Designing a minibinder against an integrase DNA-binding domain

The target is an integrase DNA-binding domain-containing protein from Enterobacteriaceae.

Target sequence: MGPTTKGPKTEGPKMAKIAKKLTDTEIKSTKPADKEINLFDGDGLILRIAPLSKRGKKNWYFRYAVPVTKKRTKVSLGTYPHLTLARARALRDEYLSLLANGIDPDLLPVD

Starting minibinder: MPPLPAGRKLSAAEAREWLREQMNAMFDAGLSEREQAREMLGRRVDLKENADYDFSWMEGWEIYREVRRARQ

Folding the sequences together gives this model.
């Protein structure tokens, strides 16, 4: 089926519920498993928990569409818990702000 | 490289100086242009949280260019 921003899980909660944002408690309590786990804070912010075979590392990513090409890409923001939830959110928000103005912050600006 | 002062927000002049120091440190460390761009994003976040100065993306890159020129 057509494009997916992130192949959503099966249909989520009923329409009446607002999507939950992550909490530190949820992050700390989520144990690595046989397969990669992705936890979503919304607006492109993802915490990826590697499988046990890769020692269950927790890494933040921001996924977005490059403004000009519309190619979906993601950028690593850093590791949890060194990069906190609050700081990961701040970086995501800064990325979103620049993207709204057509600026890809992963590119060095031309004079 | 001085840390951001605790207990108060930086003035605009202090924030600009701090940013120049950060950029010089990036050059000293040999960061690629892409790595510098990512570090700049983090520094914008740091300053938004800790200074009375909110510089635009372009203003940040003007300071970067000043530092680059001074090092040539």
């Amino acid at each position: 089926m057509g494009p997916t921003t992130k192949g959503p899980k099966t249909e989520g909660p009923k329409m009446a519920k607002i999507a939950k944002k992550l909490t530190d408690t949820e992050i700390k309590s989520t144990k690595p498993a046989d397969k990669e786990i992705n936890l979503f804070d919304g607006d492109g912010l993802i915490l990826r928990i590697a499988p046990l075979s890769k020692r269950g590392k927790k890494n933040w990513y921001f996924r977005y569409a490059v403004p000009v090409t519309k190619k979906r890409t993601k950028v690593s923001l850093g590791t949890y818990p060194h990069l906190t939830l609050a700081r990961a959110r701040a970086l995501r928000d800064e990325y979103l702000s620049l993207l709204a103005n057509g600026i890809d912050p992963d590119l060095l600006p031309v004079d | 490289m001085p840390p951001l002062p605790a207990g108060r927000k930086l003035s605009a002049a202090e924030a600009r100086e701090w940013l120049r120091e950060q950029m010089n440190a990036m050059f000293d460390a040999g960061l690629s242009e892409r790595e510098q761009a990512r570090e700049m994003l983090g520094r914008r976040v740091d300053l938004k949280e800790n200074a009375d100065y909110d510089f635009s993306w372009m203003e940040g890159w003007e300071i970067y260019r000043e530092v680059r020129r001074a090092r040539q």

None of these binders has been made or assayed, so every structure and binding effect is a prediction.

The variant with Glu33→Asp and Arg44→Glu, both in the binder's second helix, is predicted to bind worse than the starting design. One substitution shortens an acid and the other reverses a charge. Neither design docks reliably, so no contact explains the difference. The start remains the running best.

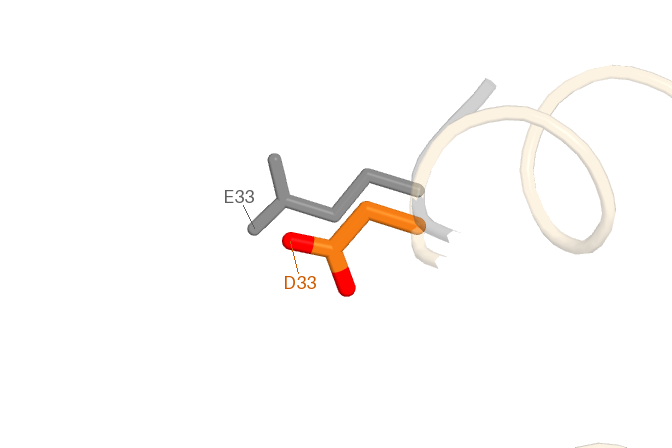
Glu33→Asp with the old binder laid onto the new pose, old side chain gray and new orange; target residues, blue in close-ups, are too distant to appear. Here and below, any dashes link polar atoms that lie close in one sampled model; a bond that most other predictions lack is treated as absent in the text.

In the variant with Asp46→Phe in the second helix and Arg65→His in the third, the binder's predicted hold is weaker. Two charged side chains give way to rings, but there is still no dependable pose to interpret. Both substitutions are dropped.

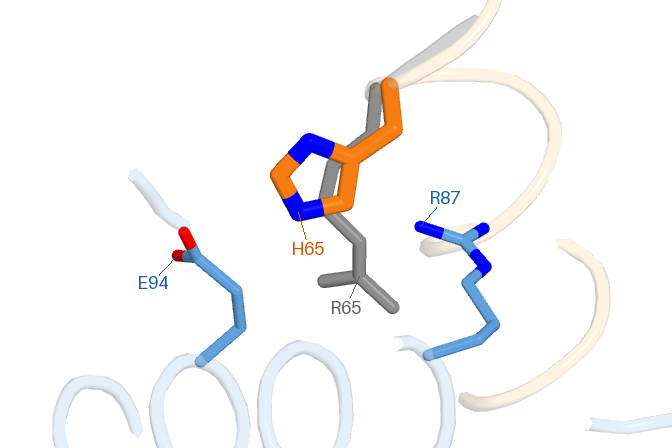
Arg65→His with target Arg87 and Glu94, the old binder laid onto the new pose.

With Arg34→Lys and Gly42→His installed in the second helix, the design is expected to be a superior binder, and it becomes the running best. A credible pose now emerges. Binder His42 packs against target Leu91 and makes a backbone hydrogen bond with target Arg87, while Lys34 only grazes target Asp106. Replacing glycine may both steady the helix and supply a packing surface, though the two substitutions cannot be judged separately.

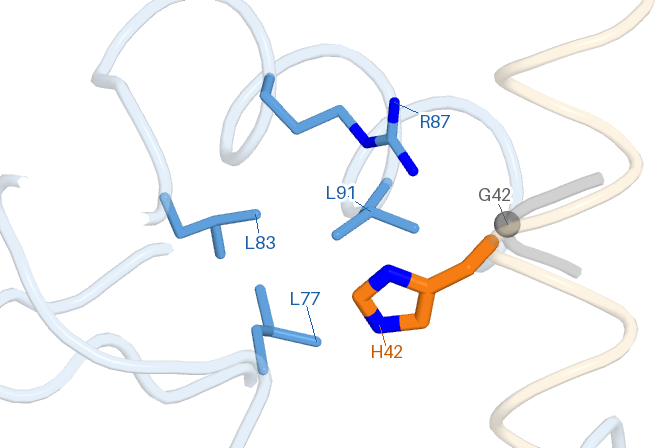
Gly42→His with target Leu77, Leu83, Arg87 and Leu91.

The Ala37→Gln and Val45→Asp variant is predicted to bind far worse and is discarded. In the running best, binder Ala37 lies against target Asp106 and Leu108, and Val45 against target Arg87, Ala90 and Leu91. The variant has no reliable pose. Glutamine may be too long for a close fit, and aspartate would put charge on a largely nonpolar patch.

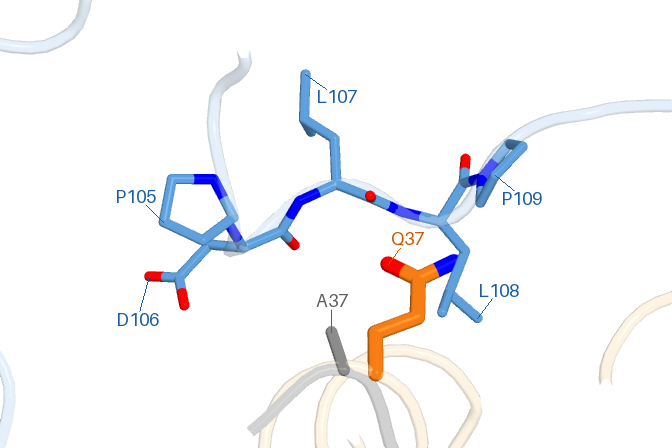
Ala37→Gln with target Pro105 through Pro109, the variant laid onto the earlier pose.

In the variant with Glu33→Asn, Arg38→Ala and Val45→Phe, the computed hold is much weaker, so the running best stands. Binder Glu33 had packed on target Leu108, and Arg38 had packed on target Val75 and formed a salt bridge with Asp106. Docking again becomes uncertain. Alanine gives up that reach and charge, and phenylalanine may overfill the space that valine occupies.

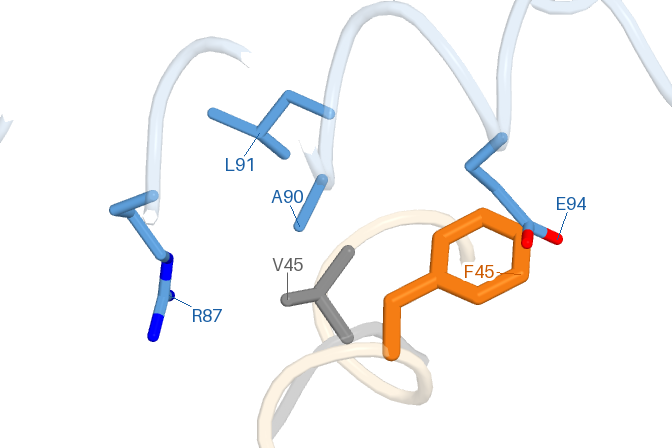
Val45→Phe with target Arg87, Ala90, Leu91 and Glu94, the variant laid onto the earlier pose.

With Gln36→Ile installed in the second helix, the design is predicted to be a superior binder and takes over as the running best. The contacts do not explain why. Glutamine only brushes target Leu108, isoleucine makes no consistent target contact, and binder Ala37 loses its packing on Leu108.

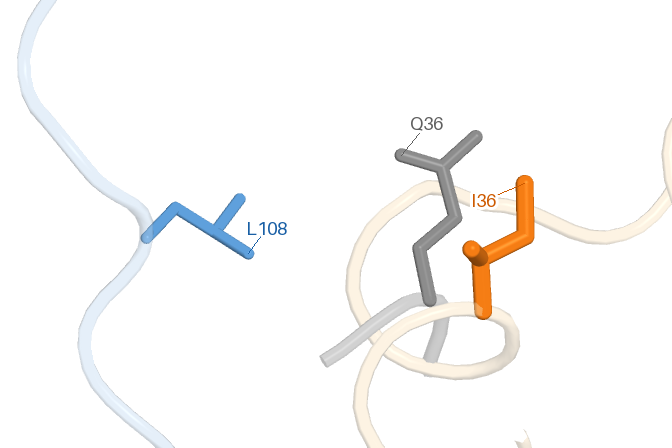
Gln36→Ile with target Leu108.

The Leu41→Phe and Asp46→Tyr variant is expected to bind much worse and is set aside. Binder Leu41 had nestled against target Glu94, Tyr95 and Pro105, while Asp46 formed a salt bridge with target Arg87. With the two aromatic rings, no trustworthy pose remains. Crowding at position 41, loss of charge at 46, or both could be responsible.

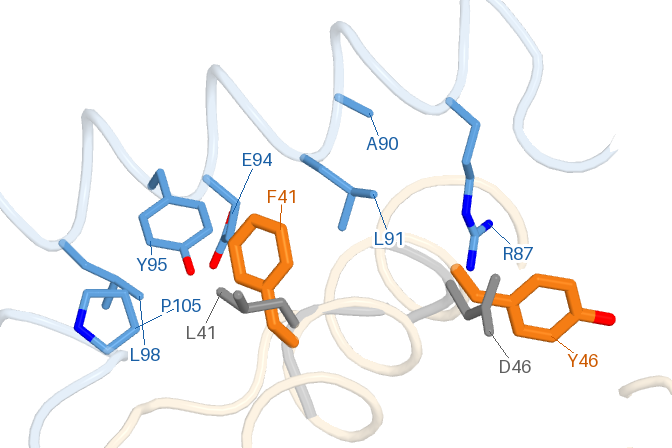
Leu41→Phe and Asp46→Tyr with target Arg87, Glu94, Tyr95 and Pro105, the variant laid onto the earlier pose.

In the Ala37→Ser and Arg38→His variant, the modelled hold is far stronger, making this the running best. Alanine had only skimmed target Pro105 and Leu108, whereas serine hydrogen bonds to the Pro105 backbone. Arginine had reached the backbone of target Ser76. Histidine instead packs on target Val75, Tyr95 and Pro105 and hydrogen bonds to Tyr95 and Asp106. These compact polar side chains seem to suit a loop that offers both packing and hydrogen bond partners.

The neighbors adjust too. Binder Lys34 gains a salt bridge with target Asp106, Leu41 shifts from target Pro105 to Leu98, and binder Trp57 loses touch with Pro105.

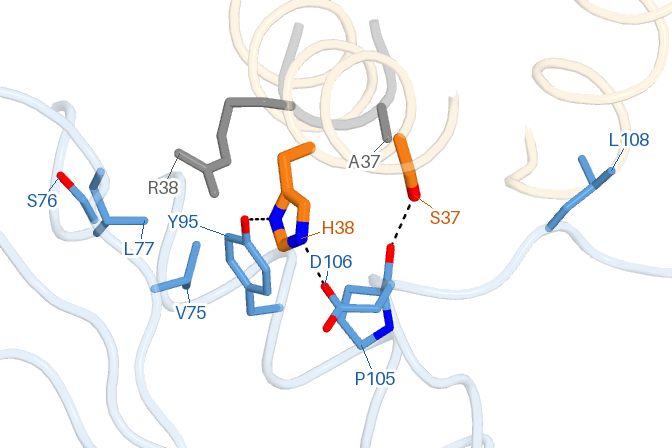
Arg38→His and Ala37→Ser with target Val75, Ser76, Tyr95, Pro105 and Asp106.

With Leu41→Ile and Arg65→Ala installed, the design is expected to prove a superior binder, and both substitutions are carried forward. Isoleucine keeps leucine's packing on target Glu94, Tyr95 and Leu98, and binder Val45 now also meets Glu94. Arg65 had only fleeting contact with target Pro109, Val110 and Asp111, and alanine has no persistent contact. A subtly better fit along the second helix is plausible, but either substitution could account for the gain.

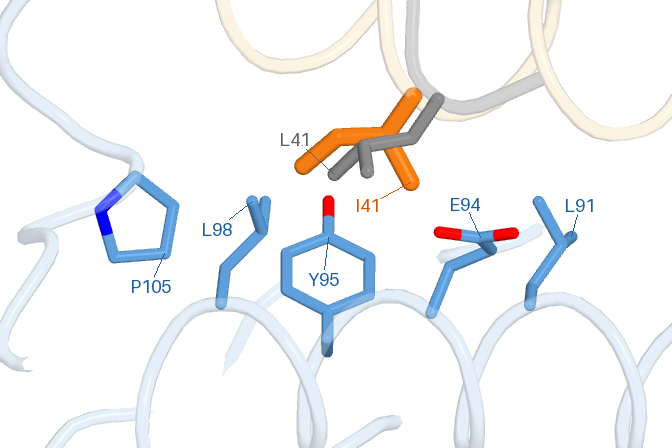
Leu41→Ile with target Leu91, Glu94, Tyr95, Leu98 and Pro105.

The variant with Ala29→Arg in the first helix and Ala51→Ser in a loop is predicted to bind about equally. Neither position makes lasting contact with the target before or after, which fits the neutral result. The running best keeps both alanines.

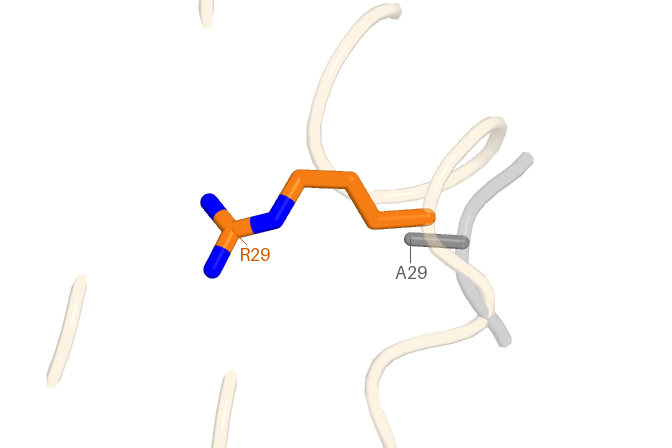
Ala29→Arg, with no target residue near enough to draw.

In the Ile36→Leu and Asp46→Gln variant, the predicted hold is weaker, and neither substitution is kept. Leucine makes a glancing contact with target Leu108, but neutral glutamine cannot preserve aspartate's salt bridge and hardly meets target Arg87. Binder Ser37 gains a hydrogen bond to the target Leu107 backbone, and Ile41 and Glu49 gain packing on target Pro105 and Arg87, respectively. The lost charge may outweigh these additions, although leucine could also contribute.

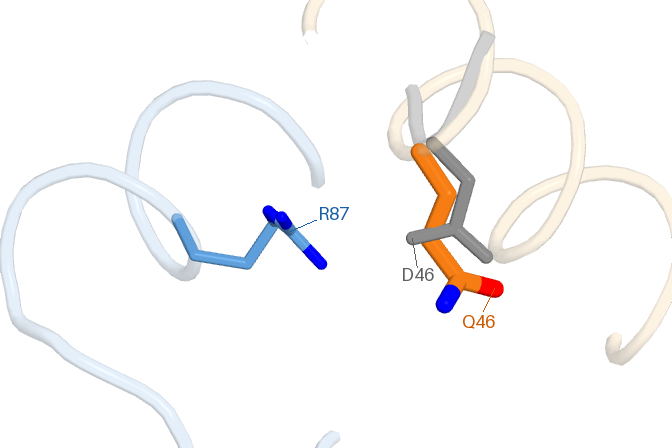
Asp46→Gln with target Arg87.

With Arg44→Leu installed, the design is expected to be an inferior binder, so the running best is unchanged. Binder Arg44 both packs against target Glu94 and forms a salt bridge with it, while the shorter, uncharged leucine scarcely reaches it. Since this substitution comes alone, losing that interaction is the likely cause.

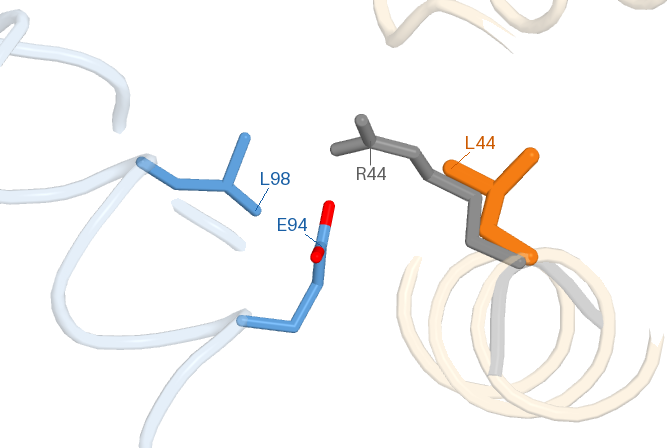
Arg44→Leu with target Glu94 and Leu98.

The Asp46→Glu variant is expected to bind about as well as the running best, which retains aspartate. The salt bridge with target Arg87 fades to a marginal contact, yet the negative charge stays. Set beside the variants carrying phenylalanine, tyrosine or glutamine here, this suggests that nearby charge matters more than an exact pairing, though each of those carried another substitution.

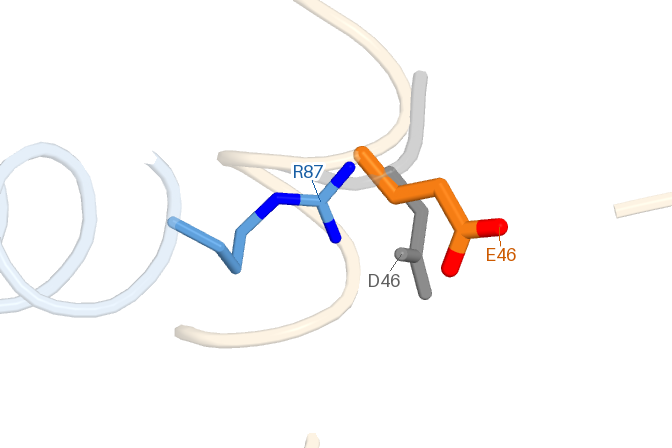
Asp46→Glu with target Arg87.

In the variant with Ile36→Tyr, His38→Arg and His42→Phe, the computed hold is far weaker, and all three are rejected. Tyr36, like isoleucine, makes no regular target contact. Phe42 adds target Leu77 to the existing packing on Leu91, while binder Val45 loses its packing on target Arg87. Arg38 keeps target Val75 and reaches the Ser76 backbone, but gives up histidine's interactions with Tyr95, Pro105 and Asp106. That loss is the most visible suspect, although it is not isolated.

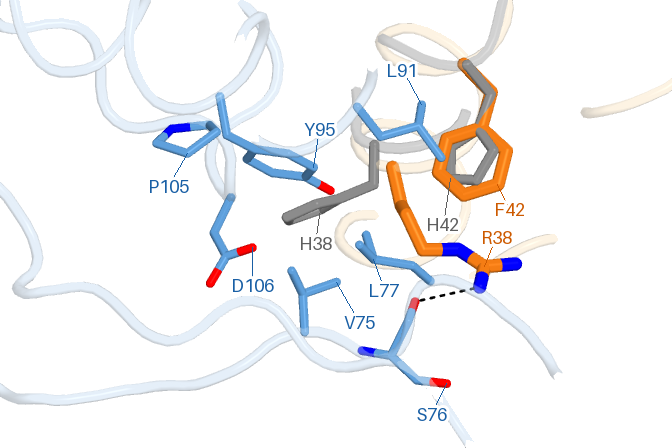
His38→Arg and His42→Phe with target Val75, Leu77, Leu91, Tyr95, Pro105 and Asp106.

With Arg44→Leu, Met58→Glu and Trp61→Arg installed, the design is predicted to be a superior binder and becomes the running best. Leu44 again forfeits the salt bridge with target Glu94. In the third helix, position 58 stays clear of the target, while Arg61 preserves tryptophan's packing on target Leu108 and Pro109 and adds a hydrogen bond to the Pro109 backbone. Arginine offers a nonpolar stem along with a hydrogen-bonding tip. Binder Ser37 and His38 gain hydrogen bonds to the backbone of target Leu107 and Pro105, respectively, and Met40 gains packing on Leu108. Because Arg44→Leu alone was unfavorable, the benefit likely depends on one or both third-helix substitutions.

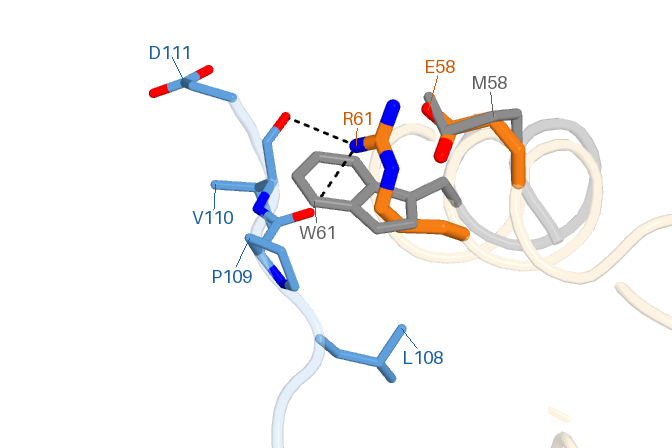
Trp61→Arg and Met58→Glu with target Leu108, Pro109, Val110 and Asp111.

The Ser37→Ala and His38→Arg variant is predicted to bind worse and is not kept. Alanine packs on target Asp106 and Leu108 but cannot replace serine's hydrogen bonds to the Pro105 and Leu107 backbone. Arginine retains target Val75 and forms a salt bridge with Asp106, yet loses histidine's packing and hydrogen bonds with Tyr95 and Pro105. This reversal supports the value of serine and histidine as a pair.

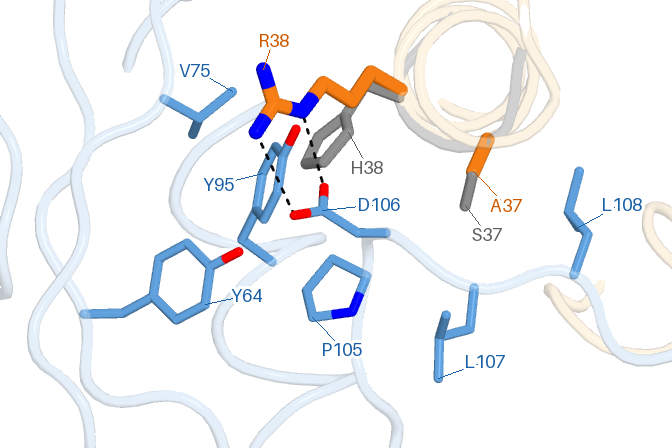
His38→Arg and Ser37→Ala with target Val75, Tyr95, Pro105, Asp106, Leu107 and Leu108.

The best design overall is the one that introduced Arg44→Leu, Met58→Glu and Trp61→Arg together. It docks with confidence and is predicted to bind far better than the start.

Final sequence: MPPLPAGRKLSAAEAREWLREQMNAMFDAGLSEKEISHEMIHRLVDLKENADYDFSWEEGREIYAEVRRARQ

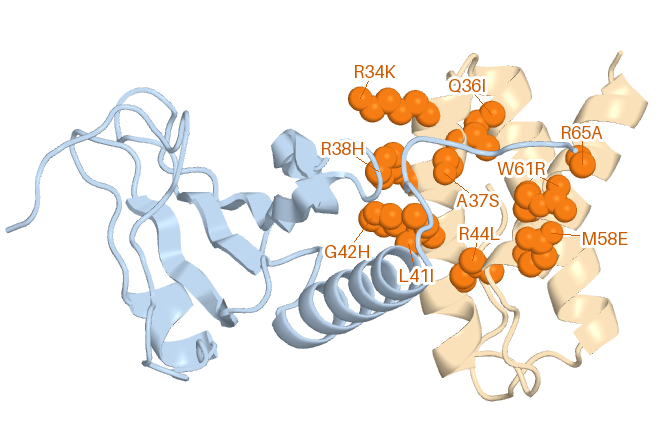
The final complex, with the target pale blue, the binder pale orange and side chains that differ from the start as orange spheres.

For this target, the predictions favor a second helix with compact polar residues facing the loop around target Pro105. Binder Ser37 bonds to the loop's backbone, His38 engages target Val75, Tyr95, Pro105 and Asp106, and Lys34 pairs with Asp106. Further along, modest aliphatic side chains are preferred, with binder Ile41 against target Tyr95 and Leu98, and Val45 against Ala90 and Leu91. The ring of binder His42 lies on target Leu77 and Leu91.

Complementary charges border this packing: binder Asp46 and Glu49 pair with target Arg87, and Lys48 with target Glu94. Target Leu108 through Val110 offer a further nonpolar surface, covered by binder Ile36, Met40, Trp57, Arg61, Tyr64 and Ala65.

The predictions argue against larger side chains at binder positions 37 and 41, bulk or charge at 45, replacing His38 with arginine, and removing the acid at 46, though all these warnings come from combined substitutions. Replacing Arg44 with leucine is also unfavorable on its own, even though the final design accommodates it.